Researcher: The target is the Hpt domain protein from Bythopirellula, with this sequence: MKSTYEASSVKQQHRTDMPDYDLNAALERLGGSRELLRDMIGFYLEDYTILLDRIEDAAEAGDPISLARSAHSLKGLASNFDATEVIEASDATTLAARKSVGLMPEKEIAALSHAASELAEHLQAELDDGEISE
The starting minibinder, which is the first template, reads: SEAWKDLVRELAIASRLAKRLAKNGEKEPYEKVMAVILKVRWNMALADEEEIEELTKELKEVISKYLPLVENQ

In silico complex, binder last:
């Protein structure tokens, strides 16, 4: 099948079946280089756990400055793919950290961790399906 | 943009360099290269064009400094 997706009945859907990220825009910014896109996905897969660990460490230390900084960095990493859920959760965590007066924003952190891990699963699936390799 | 593509190319080069430094047991060079790599990876999407050029320059500098350690082996 050569269309971008199953173009018949499922292809006229008014919603895409794509997650809240946009690999086509990322690819366009790279001049169509699928090799470079694979590199960028790899960067996300390598780094997101590092940033989640830093977020957890900052929360355990009661350090809202480090928490906001690490959440902002995760937003930067996810923004390469326009990953809206991670971006919004990162912003919510950053805002909540800046308003913290001794209570860490555990619900915001959990939502961010979930969104970041979900993006990683989708990006890994994109690599495994080989659609980027061409 | 061309600047964005150049940045990602340098980032890929630096990443491969870091892996080779780690494989060769070059711990301090690895850590120095990785510090620049992570700075770039975490900020590039939020950077404007001038910042993209500065990040690219930082990558090129660290590559130039440490690449000889793996080429001479």
């Amino acid at each position: 099948m050569k269309s971008t997706y199953e173009a018949s009945s499922v292809k006229q859907q008014h919603r895409t079946d794509m997650p809240d990220y946009d690999l086509n825009a990322a690819l366009e910014r790279l001049g169509g280089s699928r090799e470079l896109l694979r590199d960028m996905i790899g960067f996300y897969l390598e780094d997101y756990t590092i940033l989640l660990d830093r977020i957890e460490d900052a929360a355990e230390a009661g350090d809202p400055i480090s928490l906001a900084r690490s959440a902002h960095s995760l937003k930067g990493l996810a923004s390469n793919f326009d990953a809206t859920e991670v971006i919004e959760a990162s912003d919510a965590t950053t805002l909540a950290a800046r308003k913290s007066v001794g209570l860490m924003p555990e619900k915001e952190i959990a939502a961010l961790s979930h969104a970041a891990s979900e993006l990683a699963e989708h990006l890994q699936a994109e690599l495994d399906d080989g659609e980027i390799s061409e | 943009s061309e600047a964005w593509k150049d940045l990602v190319r340098e980032l890929a080069i630096a990443s491969r360099l870091a892996k080779r430094l780690a494989k060769n047991g070059e711990k301090e060079p690895y850590e120095k290269v990785m510090a620049v790599i992570l700075k770039v990876r975490w900020n590039m999407a939020l950077a404007d064009e001038e910042e993209i050029e500065e990040l690219t320059k930082e990558l090129k500098e660290v590559i130039s400094k440490y690449l000889p350690l793996v080429e001479n082996q």
Structures and outcomes here are computed, not measured: each effect comes from comparing a structure prediction model's interface scores. The first design is K5L/R9V, both on the binder's helix 1. K5 lies against the target's L30, and R9 only grazes its L36. After K5L/R9V, does the binder bind the target more or less avidly?

Modeller: More avidly, by prediction, and plainly so; K5L/R9V becomes the template. L5 still rests on the target's L30, V9 still skims L36, and the binder's W4 loses its contact with N80. Swapping charged side chains for greasy ones beside leucines probably helps, though the two mutations aren't separated.

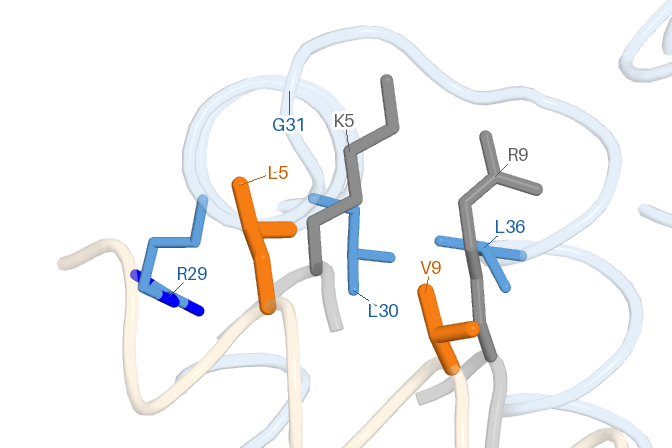
K5L and R9V in close-up, with the old side chains gray, the new ones orange and the target's R29, L30, G31 and L36 blue. Dashes in these pictures mark polar contacts in a single prediction; some don't hold up in repeat predictions, and the text doesn't count them.

Researcher: Next is W42D on helix 2. W42 hydrogen-bonds to the target's D47 and covers D47, I50, L51, R54 and S73. Is it true, as my colleague thinks, that the W42D variant binds the target more poorly than the template?

Modeller: Yes, your colleague is right, and the predicted loss is large. The model no longer places the interface confidently, so D42 has no contacts worth reading. The likely reason is charge: an acid replaces a broad aromatic ring right beside the target's own acid, D47. The template stays.

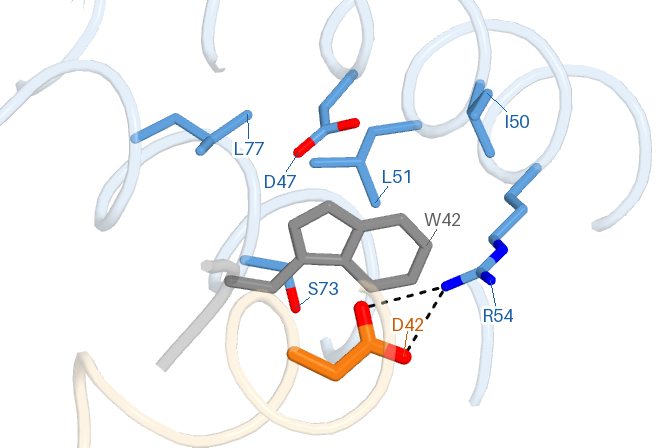
W42D in close-up, with the target's D47, I50, L51, R54, S73 and L77.

Researcher: E71A is on helix 3, where E71 has no steady contact with the target. Is this variant likely to gain or lose affinity?

Modeller: Likely neither; predicted affinity holds, and the template is kept. A71 has no steady target contact either, so the lost charge probably has little at the interface to act on.

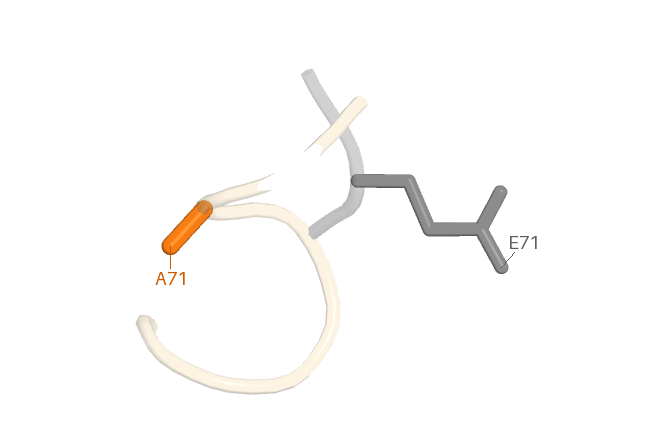
E71A in close-up, with no target residue near enough to be drawn.

Researcher: R16S/L38I changes helix 1 and helix 2 together. R16 lightly touches the target's D39, and L38 lightly touches D47. After both mutations, does the binder bind more or less avidly?

Modeller: Less avidly, it seems, by a plain margin, so neither mutation is carried forward. S16 has no steady target contact, I38 still brushes D47, and the binder's W42 loses its contact with D47. Losing a positive charge near the acid D39 may contribute, but this design can't apportion the blame.

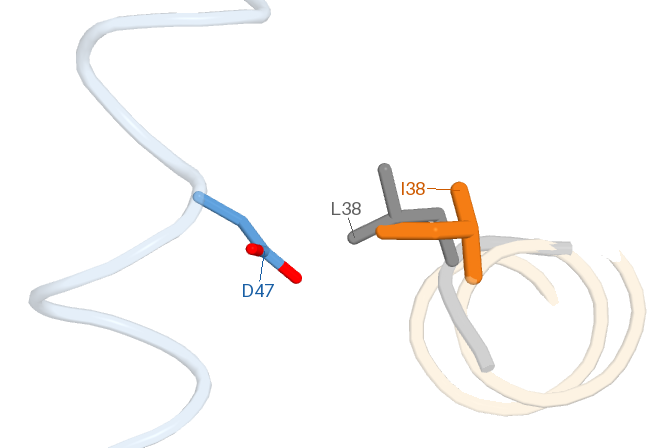
L38I in close-up, with the target's D47.

Researcher: W4E/R41Q is next. W4, on helix 1, makes light contact with the target's R29, L30 and N80. R41, on helix 2, lies on F43 and forms salt bridges with E46 and D47. My colleague expects this variant to bind more poorly than the template. Do you agree?

Modeller: Yes, much more poorly, according to the prediction. Neither E4 nor Q41 has a confidently modelled position. Uncharged glutamine can't form R41's salt bridges, which may matter here, but W4E changes too and the effects aren't separated. The template is unchanged.

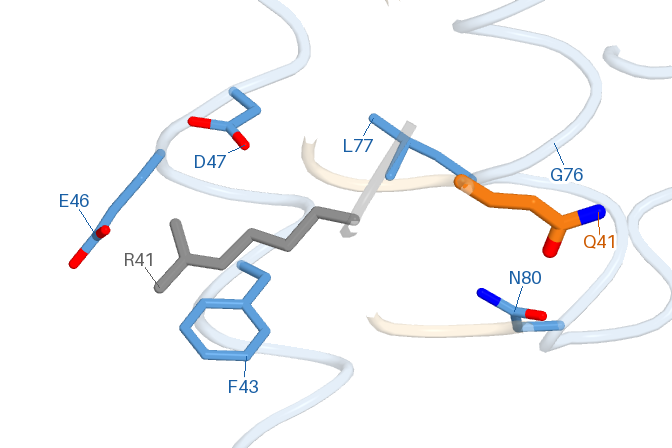
R41Q in close-up, with the target's F43, E46, D47, G76, L77 and N80.

Researcher: Now L46E, on helix 2. L46 nestles against the target's H72, K75 and G76. Is the mutation likely to gain or lose affinity?

Modeller: Likely neither; the predicted change is negligible, and L46 stays in the template. E46 hydrogen-bonds to the target's H72 in place of leucine's contacts. Perhaps the polar gain offsets the greasy contact given up.

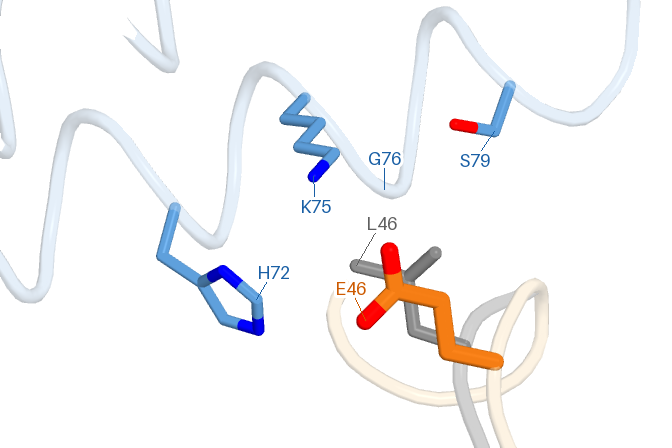
L46E in close-up, with the target's H72, K75, G76 and S79.

Researcher: S15A removes a hydroxyl from helix 1, where S15 sits against the target's F43. Does the binder now bind more or less avidly?

Modeller: Far less avidly, the model predicts, so S15 is retained. A15 still meets F43, while the binder's M44 loses its contact with the target's M40. Those contacts don't really explain so large a drop.

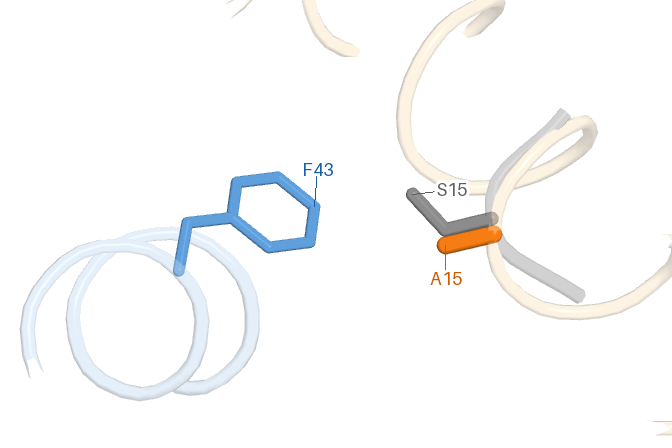
S15A in close-up, with the target's F43.

Researcher: A12D/L46A pairs a helix 1 mutation with one on helix 2. A12 just reaches the target's D39; L46 lies on H72, K75 and G76. Is my colleague right that this variant binds more poorly than the template?

Modeller: Yes, by a wide predicted margin, and the template stands. Neither new residue has a confident placement. D12 would bring a negative charge near the acid D39, a plausible problem, but L46A also removes bulk, and the design can't tell them apart.

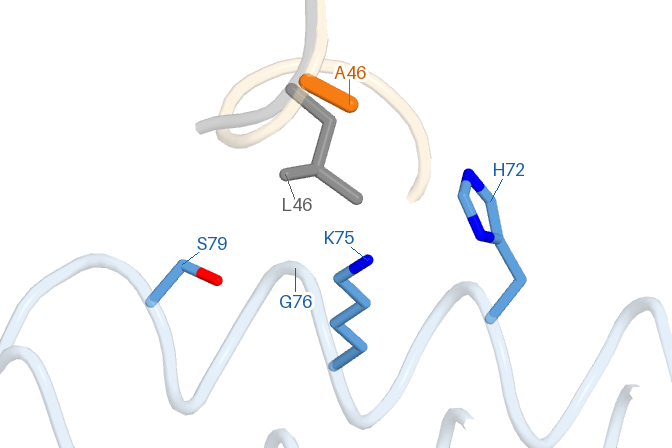
L46A in close-up, with the target's H72, K75, G76 and S79.

Researcher: L5F/L38P also touches both helices. L5 rests on the target's L30, and L38 lightly meets D47. Should we expect a gain or a loss of affinity?

Modeller: A loss, and a large one by prediction; both leucines remain in the template. The binder takes a different pose. F5 reaches R29, L30, M40 and N80, and its backbone hydrogen-bonds to N80, while P38 has no steady target contact. Proline fits poorly inside helices, which may be the trouble, but L5F isn't tested alone.

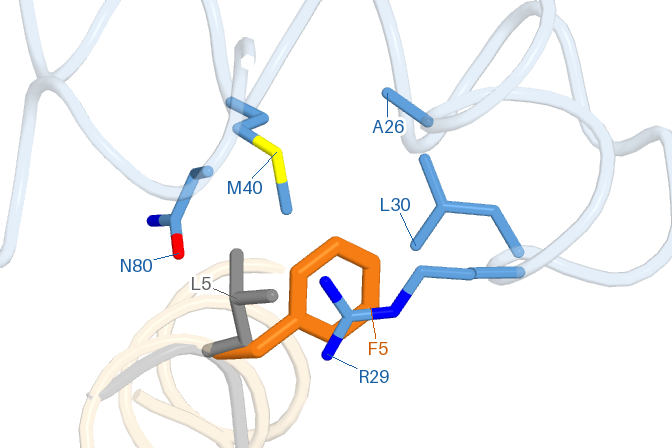
L5F in close-up, with the target's A26, R29, L30, M40 and N80.

Researcher: L46M returns to the helix 2 position facing the target's H72, K75 and G76, all touched by L46. After L46M, is binding more or less avid?

Modeller: Apparently neither; predicted binding looks unchanged, and the template keeps L46. M46 touches the same three residues. Both side chains are greasy and similar in size, which probably explains the tie.

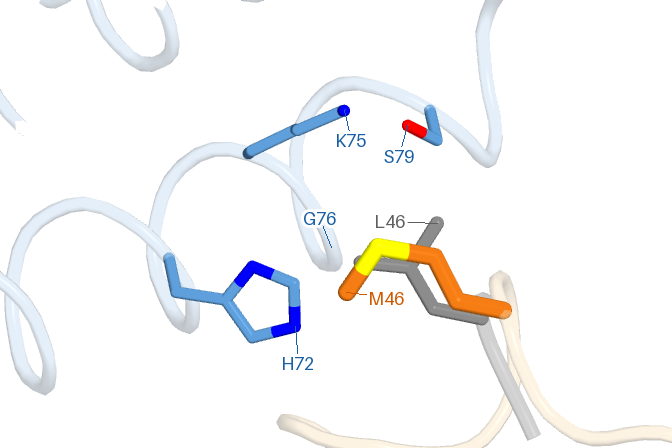
L46M in close-up, with the target's H72, K75, G76 and S79.

Researcher: L46W puts a large aromatic at that same position, in place of L46 and its contacts with H72, K75 and G76. My colleague thinks it binds more poorly than the template. Does it?

Modeller: No, it is predicted to bind more strongly, a plain improvement, and W46 enters the template. W46 keeps all three contacts and adds hydrogen bonds to H72, one of them to its backbone. The binder's W42 gains a backbone hydrogen bond to S73, though M44 loses M40. Tryptophan's mix of greasy surface and a polar group likely suits this spot.

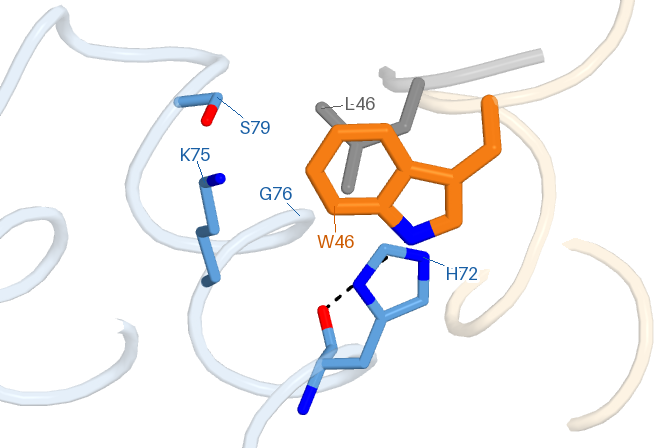
L46W in close-up, with the target's H72, K75, G76 and S79.

Researcher: V8Y is on helix 1, where V8 fits against the target's L30, L36 and M40. Is it likely to gain or lose affinity?

Modeller: Likely to lose it, with a large predicted drop, so V8 stays. The pose shifts: Y8 now touches M40, F43, L77 and N80 and hydrogen-bonds to D47. Tyrosine is probably too bulky for valine's place in the original pose.

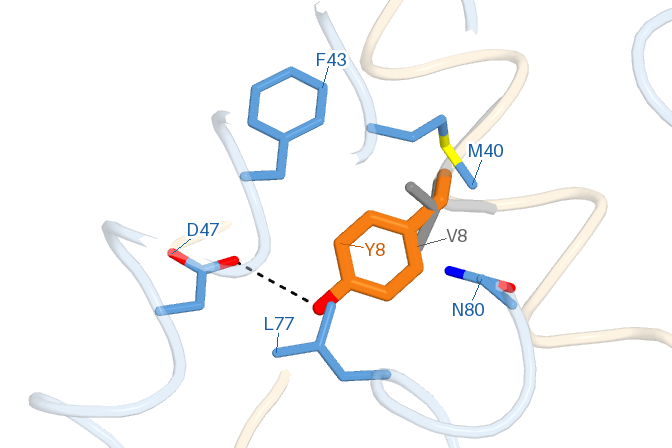
V8Y in close-up, with the target's M40, F43, D47, L77 and N80.

Researcher: W46T replaces the template's W46, which hydrogen-bonds to the target's H72 and covers H72, K75 and G76. Does the binder bind more or less avidly?

Modeller: Less avidly, it seems, and plainly so; W46 remains. T46 only skims H72, and the binder's W42 loses its backbone hydrogen bond to S73. Threonine is likely too small to cover the same surface.

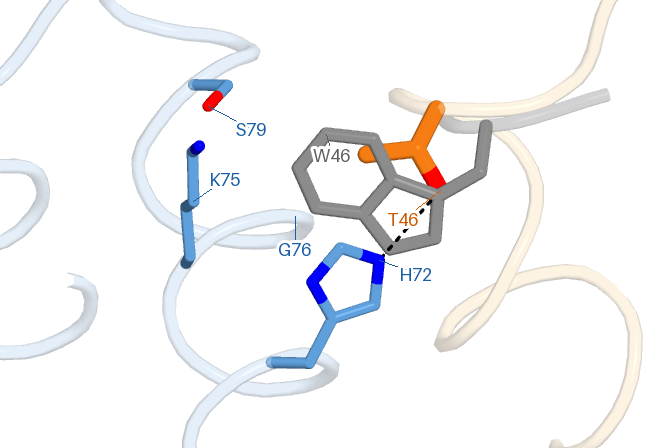
W46T in close-up, with the target's H72, K75, G76 and S79.

Researcher: S15M brings a long, greasy side chain to helix 1, where S15 meets the target's F43. Does it bind more poorly than the template, as my colleague believes?

Modeller: Yes, far more poorly by prediction, so S15 is kept. M15 still contacts F43. Methionine and the earlier alanine both lack serine's hydroxyl, but S15 shows no hydrogen bond to the target, so the contacts leave the cause open.

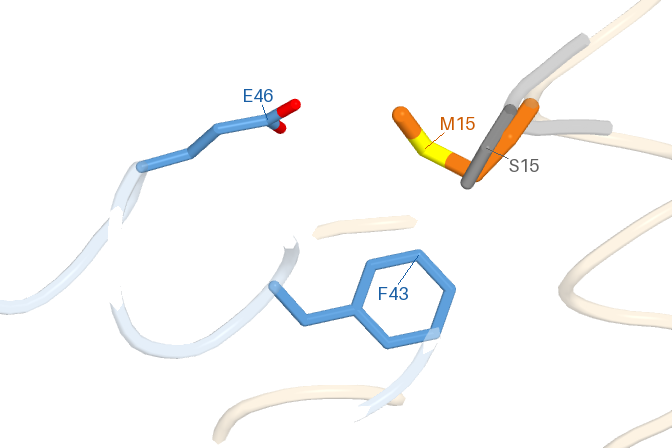
S15M in close-up, with the target's F43 and E46.

Researcher: L11H is on the same helix, and L11 also lies against the target's F43. Would you expect affinity to rise or fall?

Modeller: To fall, and by a large predicted amount; the template keeps L11. H11 still touches F43. The binder's R41 gains contact with D47, but W42 loses both its contact and its hydrogen bond there. Histidine's polarity is probably a poor match for a greasy phenylalanine.

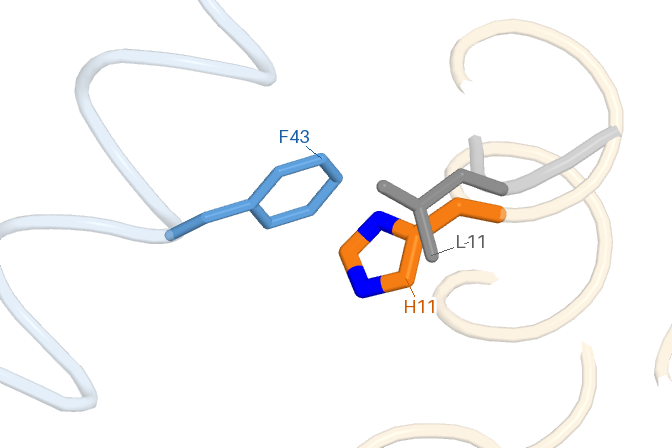
L11H in close-up, with the target's F43.

Researcher: A12S adds a hydroxyl on helix 1, where A12 makes slight contact with the target's L36, D39 and F43. After A12S, does the binder bind more or less avidly?

Modeller: More avidly, the prediction says, by a plain margin, and S12 joins the template. S12 hydrogen-bonds to the target's D39. A small, uncharged polar group probably suits the neighbouring acid.

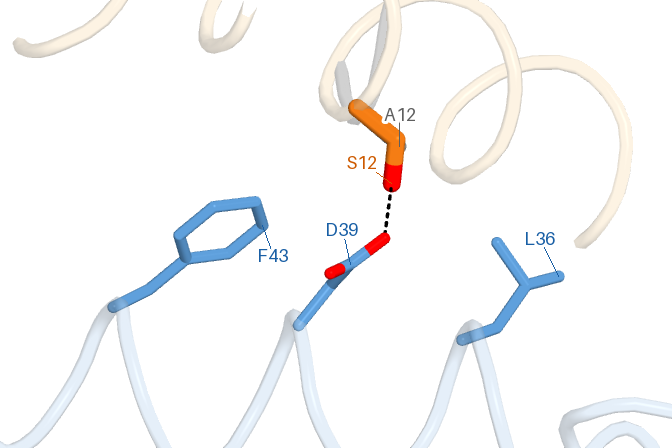
A12S in close-up, with the target's L36, D39 and F43.

Researcher: W46L puts leucine back at position 46, removing W46's hydrogen bonds to H72 and its cover over H72, K75 and G76. Is my colleague right to expect poorer binding than the template?

Modeller: Yes, with a large predicted loss, so W46 stays. L46 still touches all three residues, but the hydrogen bonds to H72 are gone, as is the backbone one from the binder's W42 to S73. Leucine has no polar side-chain group to replace them, the likeliest reason.

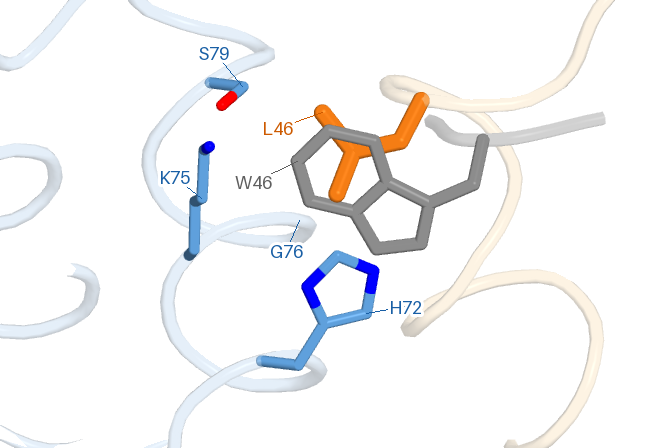
W46L in close-up, with the target's H72, K75, G76 and S79.

Researcher: W4Y/A35E is the remaining design. W4 lightly touches the target's R29, L30, M40 and N80; A35, on helix 2, has no steady contact. Is affinity likely to be gained or lost?

Modeller: Likely neither; predicted affinity holds, and the template is unchanged. Y4 settles on R29 and L30, E35 still has no steady contact, and the binder's W42 loses its contact with D47. One aromatic replacing another may explain the small effect at position 4.

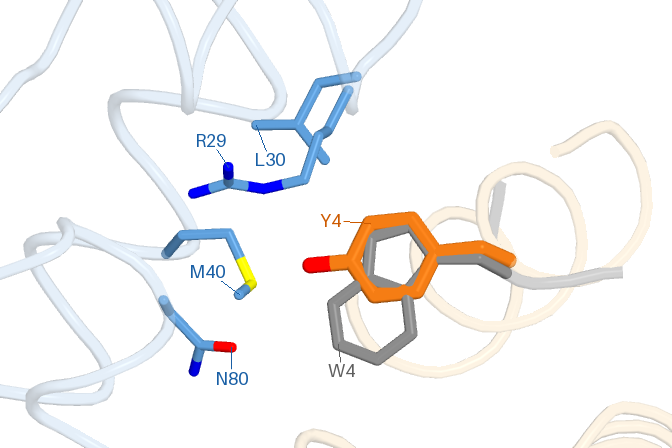
W4Y in close-up, with the target's R29, L30, M40 and N80.

Researcher: Which design is best overall, then?

Modeller: The one carrying K5L, R9V, L46W and A12S. It is predicted to bind far better than the start, with a confident modelled interface, and its sequence is: SEAWLDLVVELSIASRLAKRLAKNGEKEPYEKVMAVILKVRWNMAWADEEEIEELTKELKEVISKYLPLVENQ

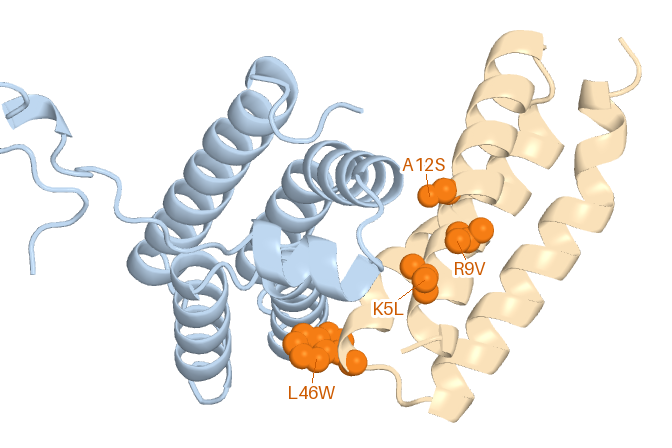
The whole final complex, target pale blue and binder pale orange, with side chains that differ from the start as orange spheres.

Researcher: What does this target want from a binder?

Modeller: The predictions favor a greasy strip on helix 1. L5 and V8 meet the target's L30, and L11 meets F43. Keep V8 compact and L11 nonpolar; support for L5 is less certain, since K5L came with R9V. Position 12 favors a small, uncharged polar residue beside D39, and an acid there is a risk, though A12D was never isolated. Keep S15, since both a smaller and a larger replacement do badly for reasons the contacts don't show.

On helix 2, W42 should stay a large aromatic: it fills the area around I50 and L51 and hydrogen-bonds to D47. Position 46 favors tryptophan, which both covers H72, K75 and G76 and hydrogen-bonds to H72; no other residue tried there does as well. R41's positive charge suits E46 and D47, and R16's suits E35 and D39, though both were changed only alongside other mutations. Avoid adding acids near the target's acidic patch, and be wary of proline within helix 2. E71, away from the interface, looks free to vary.